# Fitting a Minibinder to a Rubinisphaera Protein

An arginine, with its long carbon stem and positively charged tip, stands on a loop of the carboxypeptidase regulatory-like domain-containing protein from Rubinisphaera. This protein is our target, and its partner is a 66-residue minibinder. All structures and binding changes here are computed predictions, and none has been measured.

Target sequence: MRWAAILLLSLFLLPGCGSDAAKPGNLVPASGTINLDGAPLNDGIIALVPQGGGPAITANIKAGNFTLDYSRSASGMPPGTYQVSIRSTVGAATMDAEGNPVEPESRVAERFGDPAQSGLLVTIPEGGTDALILDVSSE

Starting binder: GKRIEFYLPHGYAFEIYDKKLYIEYDNNEPVEVKDVEELKRIKKEFDVLSEEDYEFLIKWLEKHQQ

Co-folded model of the target and the binder:
Amino acid sequence: MRWAAILLLSLFLLPGCGSDAAKPGNLVPASGTINLDGAPLNDGIIALVPQGGGPAITANIKAGNFTLDYSRSASGMPPGTYQVSIRSTVGAATMDAEGNPVEPESRVAERFGDPAQSGLLVTIPEGGTDALILDVSSE
Amino acid sequence: GKRIEFYLPHGYAFEIYDKKLYIEYDNNEPVEVKDVEELKRIKKEFDVLSEEDYEFLIKWLEKHQQ
């Protein structure tokens, strides 16, 4: 019987991938802008966490703009309501004398980094949107 | 040591926890990134990590390699 050859061939054809979560059947465009203290937030990461459960959908913020993709290969996101977190830092992490990581200074108030505490909630309509507007503050 | 998270686009994240580096995405279990060569491969394949965070993680792994 040739059971071992079939297993190796399957691994060879799908290299470097773990199991992916199934892509939802209904992805819609989602993009928008974000301001820090009334001006475009130049850079950072936006994360949308579905209230009904599931993985966070994340994107870079560039010059106050963001576009959400469900994954590297699937544009858009499911319609629904999402808790939002925003992270934006001055520079990269460093290490202390003991070799522990030290977080860089945040441009935004700490609460915005936690989707449960940010106070930011967005709804993605069934037709999608390019007009999400988010406002965060340094304080 | 301290925990630090690196949220990345497309649902990726890195986390330093208990002196180890992990990557996760979607609902998959976190996977340890054990050395610099694994991190370099991930940087090339996925291109989700900023140059600044990449340089930090290289230095961190070099100091804490198992």

At the outset, the binder's first two strands and the loop joining them lie against target Thr58, Arg72 and Arg87, while its second helix covers the target stretch from Ala93 to Pro101. Every mutation is in the binder. Each mutant is made from, and compared with, the current lead, the best design up to that point.

## 1. His10 to Tyr

Changing His10 to Tyr improves predicted binding, and this mutant becomes the current lead. Both residues, in the loop after the first strand, hydrogen-bond through their backbone to target Thr58 and rest against target Asp69, Ser71 and Arg72. The larger ring may cover this patch better, although the pose also shifts, bringing binder Tyr7 against target Ile45 and binder Lys63 against target Met95.

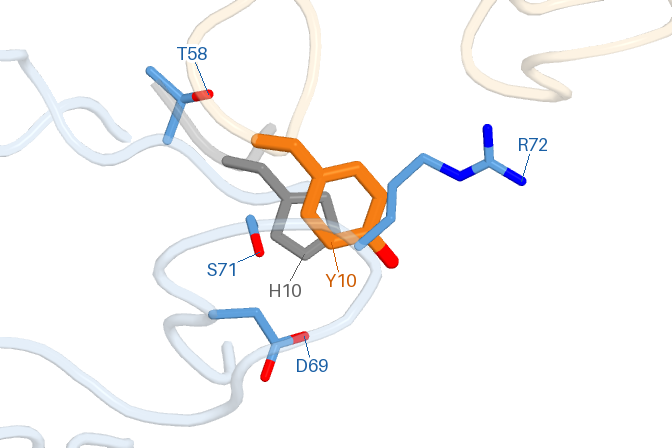
His10 to Tyr beside target Thr58, Asp69, Ser71 and Arg72, with the old side chain gray, the new one orange and target residues blue. Each close-up shows one of several predicted models, with close polar atoms joined by dashes; some don't hold up in repeat predictions, and the text doesn't count them.

## 2. Glu24 to Asp, Glu45 to Arg, Phe46 to Leu and Phe56 to Trp

Together these mutations rank far worse and are discarded. The mutant cannot be placed reliably on the target. In the current lead, Glu45 and Phe46 of the first helix contact target Arg72, Phe56 lies on target Ala93, Thr94, Met95 and Pro101, and Glu24 only grazes target Ala4. Charge repulsion or disturbed packing could be responsible, but no single mutation can be blamed.

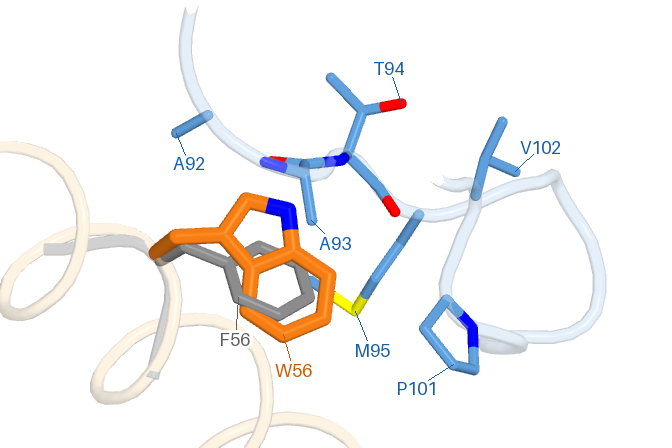
Phe56 to Trp, laid onto the earlier pose, near target Ala93, Thr94, Met95 and Pro101.

## 3. Arg3 to Tyr, Tyr10 to Phe, Ile23 to Val and Glu29 to Tyr

This set leaves predicted binding about the same and is not kept. Phe10 retains all of tyrosine's contacts, suggesting that the hydroxyl is dispensable. Position 3 loses a faint touch on target Glu103, and positions 23 and 29 have no persistent target contact before or after. Opposing effects could be hidden in the combination.

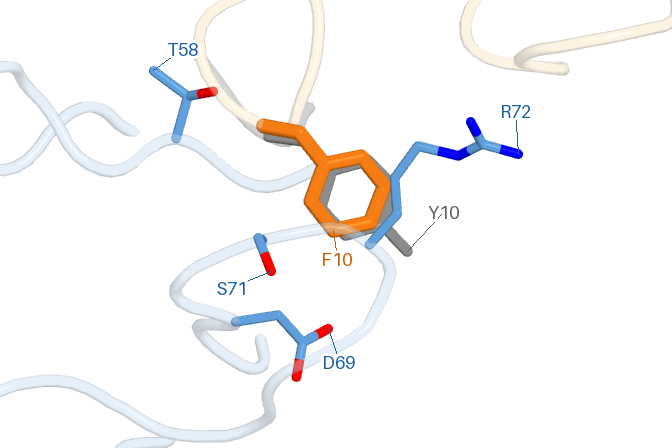
Tyr10 to Phe beside target Thr58, Asp69, Ser71 and Arg72.

## 4. Asn27 to Asp

With Asn27 changed to Asp, the ranking holds level, and the current lead stays. This loop asparagine only brushes target Pro55, and aspartate finds no regular partner. The shifted pose also loses the salt bridge from binder Glu5 to target Arg87, at no evident cost.

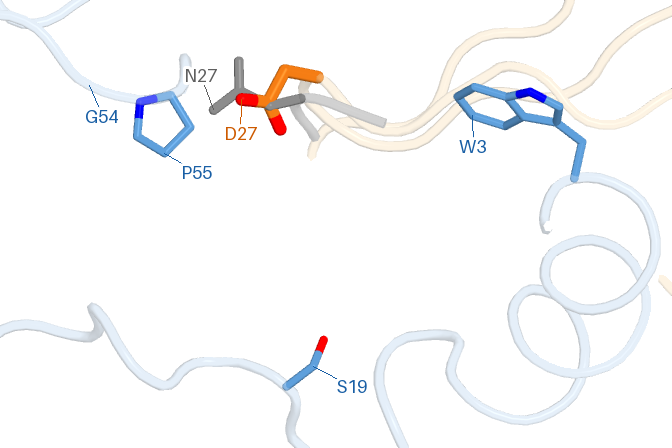
Asn27 to Asp near target Trp3, Ser19, Gly54 and Pro55.

## 5. Glu5 to Asp

Predicted binding is essentially unchanged by Glu5 to Asp, so glutamate remains. The shorter side chain, on the first strand, no longer forms the salt bridge with target Arg87. Ion pairs often contribute little when water competes for both charges, which may be the case here.

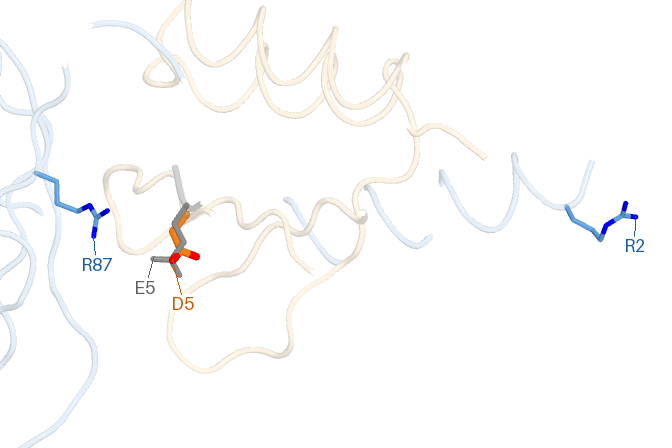
Glu5 to Asp near target Arg2 and Arg87.

## 6. Phe56 to Met

Phe56 to Met is expected to hurt and is dropped. The phenylalanine projects from the second helix onto target Ala93, Thr94, Met95 and Pro101, whereas the mutant has no dependable pose. Methionine is also nonpolar, so this patch probably needs the particular shape of the flat, rigid ring.

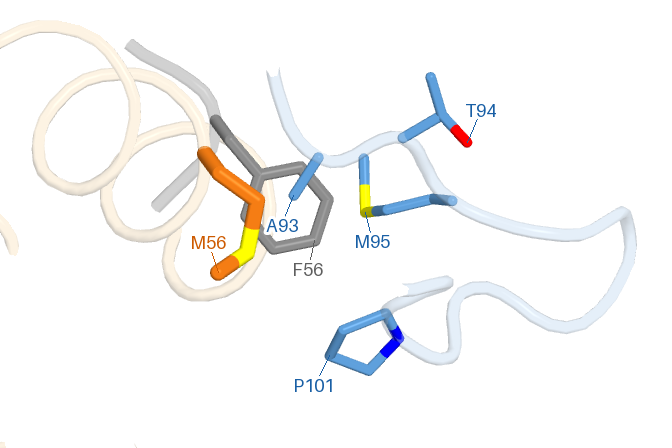
Phe56 to Met against target Ala93, Thr94, Met95 and Pro101.

## 7. Pro9 to Phe and Ile23 to Trp

The pair ranks worse and is set aside. Pro9 ends the first strand against target Ala59 and Asn60, while Ile23, on the third strand, has no lasting target contact. The mutant's placement is uncertain, and either bulky ring might crowd the interface or the binder's own fold.

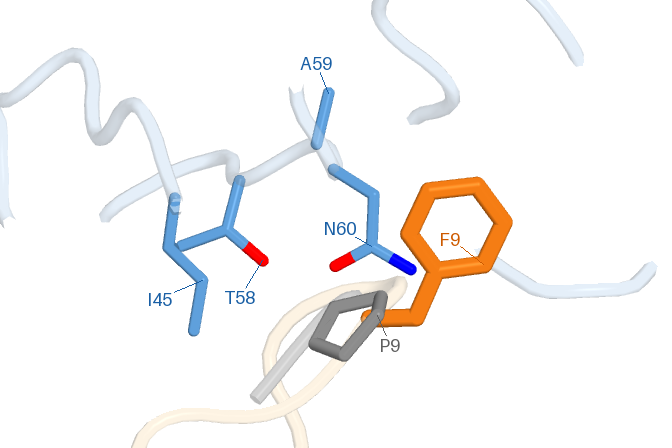
Pro9 to Phe near target Ile45, Thr58, Ala59 and Asn60.

## 8. Glu24 to Val

Predicted binding is reduced by Glu24 to Val, which is not retained. On the third strand, the glutamate's marginal contact with target Ala4 disappears and the pose moves. So small a contact hardly explains the result.

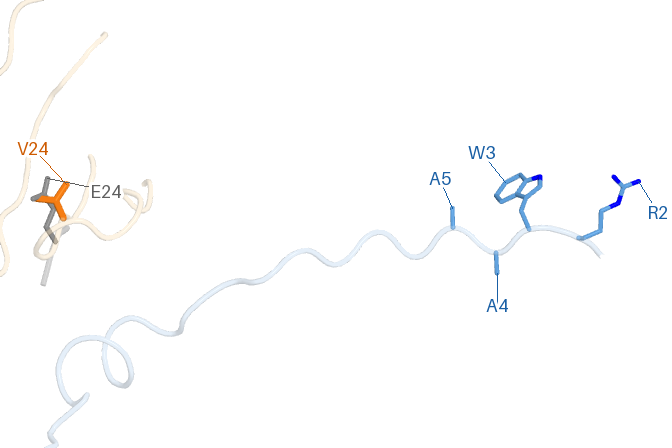
Glu24 to Val near target Arg2, Trp3, Ala4 and Ala5.

## 9. Tyr10 to Arg

Tyr10 to Arg is computed to be strongly unfavorable, and tyrosine stays. No reliable pose replaces the one in which the ring meets target Asp69, Ser71 and Arg72. Although arginine could in principle pair with the aspartate, it likely suffers from losing the ring and bringing a positive charge beside target Arg72.

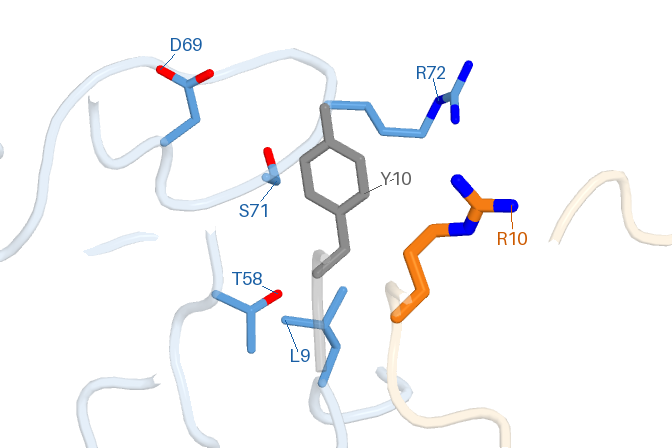
Tyr10 to Arg near target Thr58, Asp69, Ser71 and Arg72.

## 10. Glu45 to Asp

Glu45 to Asp makes no appreciable difference to the ranking and is not adopted. Both first-helix residues hydrogen-bond to target Arg72 through their backbone, which plausibly makes side-chain length unimportant.

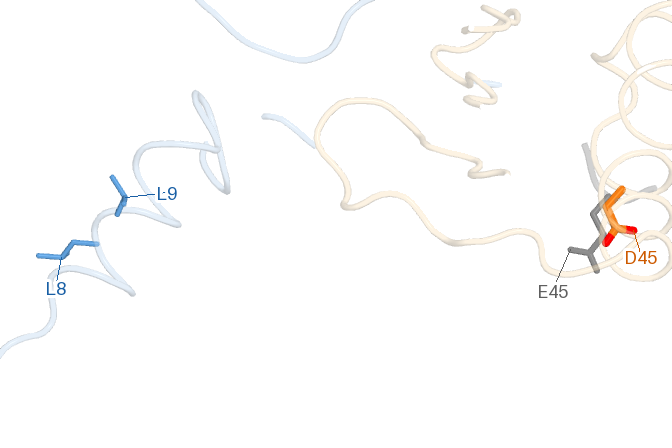
Glu45 to Asp near target Leu8 and Leu9.

## 11. Glu24 to Gln

Glu24 to Gln ranks alongside the current lead without replacing it. Like valine, glutamine loses both the charge and the light touch on target Ala4, so neither loss alone accounts for valine's result. A long, polar side chain may simply suit this strand position better.

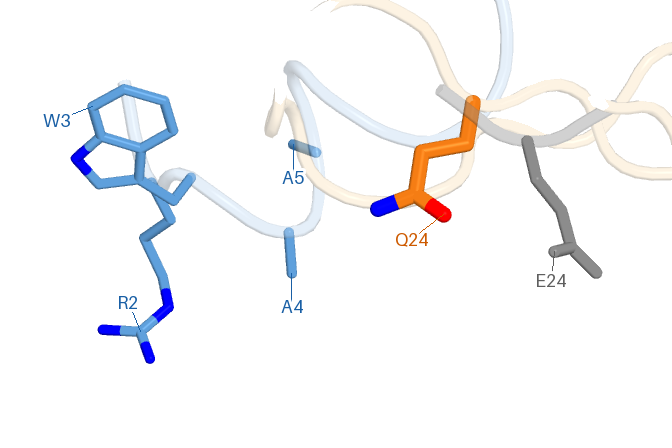
Glu24 to Gln near target Arg2, Trp3, Ala4 and Ala5.

## 12. Ile23 to Phe

Ile23 to Phe is expected to help, and the mutant takes over as the current lead. Neither side chain holds a contact with the target. The pose shifts, and the contacts that binder Tyr7 and Lys63 gained in the first mutant disappear. The interface does not explain the gain, though altered packing within the binder might.

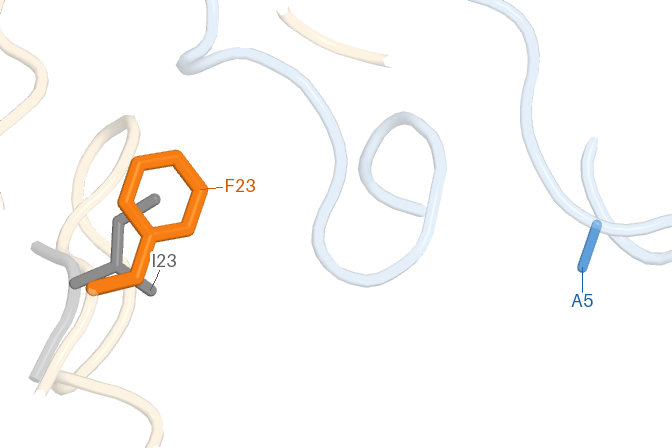
Ile23 to Phe near target Ala5.

## 13. Ile4 to Leu, Tyr7 to Pro, Pro9 to Ala and Lys63 to Tyr

This combination ranks better, and all four mutations enter the current lead. Leu4 keeps isoleucine's packing on target Pro101 and Glu103. Pro7 still touches target Arg87 but lacks tyrosine's hydrogen bond, and Ala9 only skims target Asn60, on which proline rested. Binder Tyr12 loses its hydrogen bond to target Arg72.

On the second helix, Tyr63 extends lysine's contact with target Gly99 to Met95 and Glu98. That broader coverage is a plausible source of the gain, but it is not tested alone.

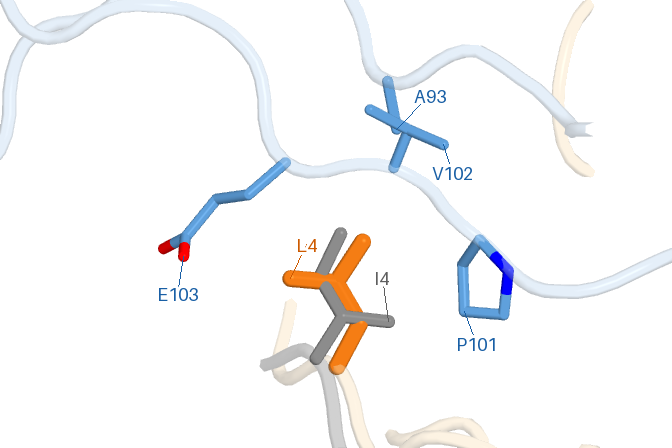
Ile4 to Leu beside target Ala93, Pro101, Val102 and Glu103.

## 14. Pro7 to Asp

Pro7 to Asp lowers predicted binding, so proline is kept. Aspartate replaces packing against target Arg87 with a salt bridge, and the pose shifts. The ion pair may not repay the cost of stripping water from the charge or of losing proline's rigidity.

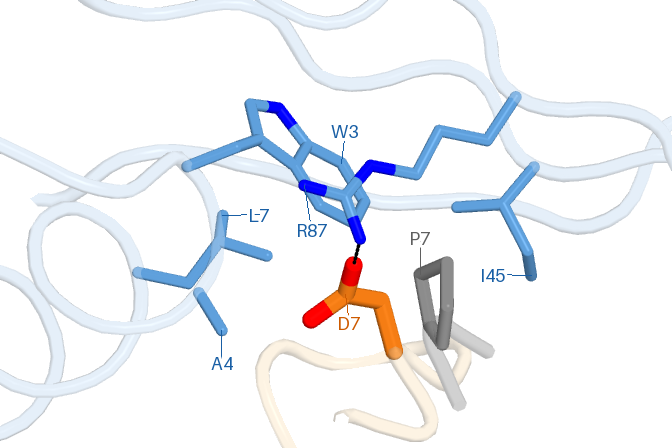
Pro7 to Asp near target Ile45 and Arg87.

## 15. Asn27 to Glu

Asn27 to Glu is computed to be neutral and is not carried forward. Glancing contacts with target Ser19 and Ala21 become equally faint ones with target Ala21 and Pro55. As with aspartate, this peripheral loop position seems indifferent to a negative charge.

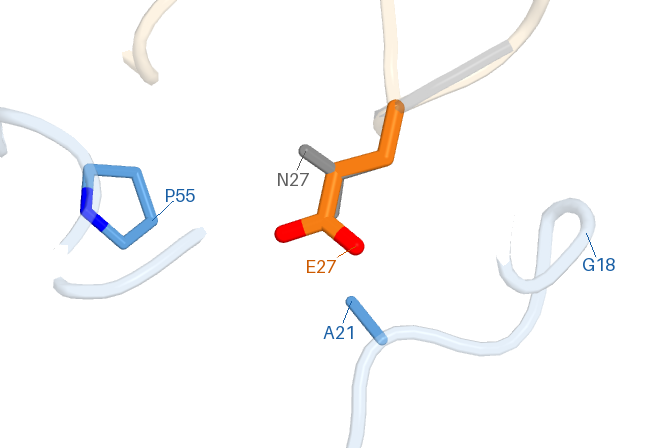
Ile-free loop position 27 changing from Asn to Glu, with the old binder laid onto the new pose, near target Gly18, Ala21 and Pro55.

## 16. Ile16 to Glu

Predicted binding falls sharply with Ile16 to Glu, and the mutant is discarded. Isoleucine, on the second strand, lies against target Pro101. Glutamate loses that contact, and binder Leu4 parts from target Glu103 as the pose moves. A charge probably disrupts the nonpolar cluster that binder Leu4, Ile16 and Phe56 form around the proline.

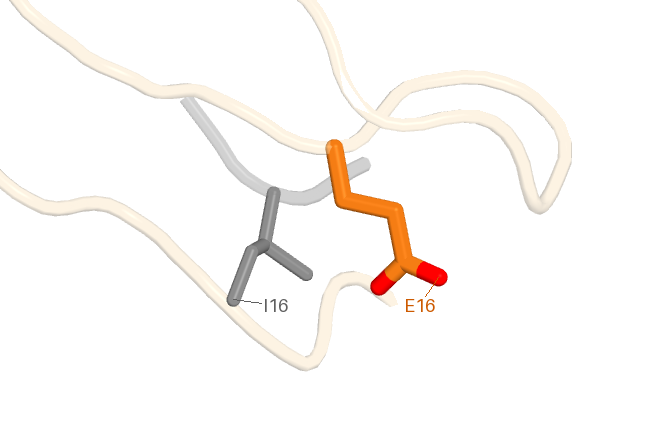
Ile16 to Glu, with the old binder laid onto the new pose and no target residue close enough to be drawn.

## 17. Gly1 to Ser and His64 to Gln

These two mutations are computed to be favorable and join the current lead. Where glycine merely grazes target Asn100, Ser1 forms a backbone-to-backbone hydrogen bond with target Pro101. Gln64 keeps histidine's hydrogen bond to the backbone of target Gly99 but gives up the packing there. In the shifted pose, binder Tyr63 bonds to the backbone of target Ala97, and binder Pro7 leaves target Arg87. The new hydrogen bonds may explain the gain, but the mutations' shares cannot be separated.

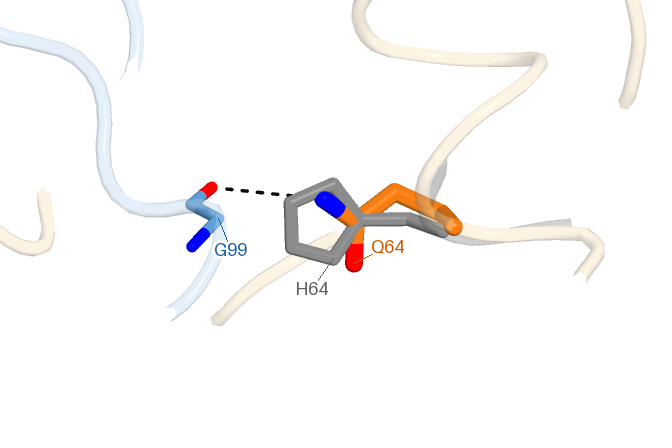
His64 to Gln beside target Gly99, with the old binder laid onto the new pose.

## 18. Leu8 to Phe

The Leu8 to Phe mutant ranks worse and is dropped. This first-strand position keeps its backbone hydrogen bond to target Thr58 and adds packing on target Asn60. The binder shifts and makes new contacts elsewhere, including hydrogen bonds to target Asn60 and Asn100, but its Phe46 leaves target Arg72. That loss may outweigh the additions.

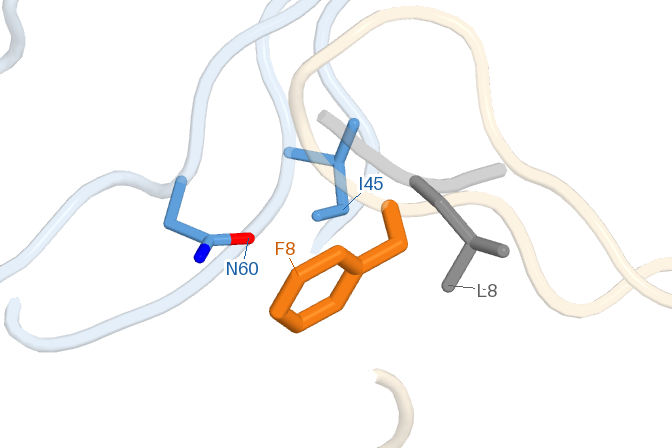
Leu8 to Phe near target Ile45 and Asn60.

## 19. Asp26 to Gly

Asp26 to Gly leaves predicted binding where it was, and the current lead stands. Glycine removes a negative loop charge close to target Asp20, and binder Tyr12 gains a hydrogen bond to that residue. Perhaps the repulsion is weak, or a more flexible loop offsets the relief.

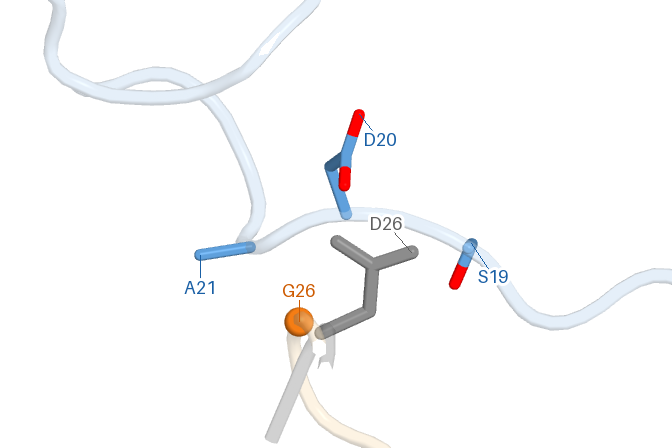
Asp26 to Gly near target Ser19, Asp20 and Ala21.

## The resulting design

Mutant 17 is the best overall, ranking far better than the start, with a confidently predicted interface. It carries Ser1, Leu4, Pro7, Ala9, Tyr10, Phe23, Tyr63 and Gln64.

Final binder: SKRLEFPLAYGYAFEIYDKKLYFEYDNNEPVEVKDVEELKRIKKEFDVLSEEDYEFLIKWLEYQQQ

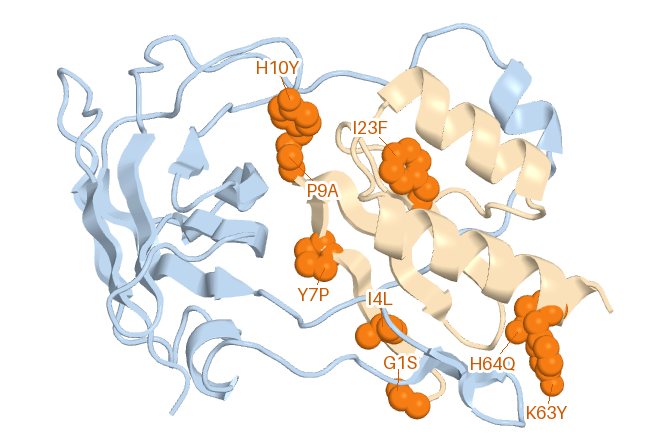
The final complex, with the target pale blue, the binder pale orange and side chains that differ from the start as orange spheres.

## What the target wants

The predictions favor a binder that holds two patches. At the first, the backbone of binder residues 8, 10 and 11 hydrogen-bonds to target Thr58, while binder Tyr10, Tyr12 and Phe46 lie against target Arg72. Position 10 does best with an uncharged, six-membered aromatic ring.

At the second, target Met95 and Pro101 call for nonpolar cover: aliphatic side chains at binder positions 4 and 16, phenylalanine at 56, and the rings of Trp60 and Tyr63. Hydrogen bonds from binder residues 1, 60, 63 and 64 to the target backbone edge this patch. Away from direct contact, phenylalanine is favored at binder position 23 and a polar residue at 24.

The predictions argue against arginine at binder position 10, glutamate at 16, methionine at 56, phenylalanine at 8, valine at 24 and aspartate at 7. Salt bridges to target Arg87 and charge changes at binder positions 26 and 27 bring no computed benefit, so the priority is to preserve the fit of both patches.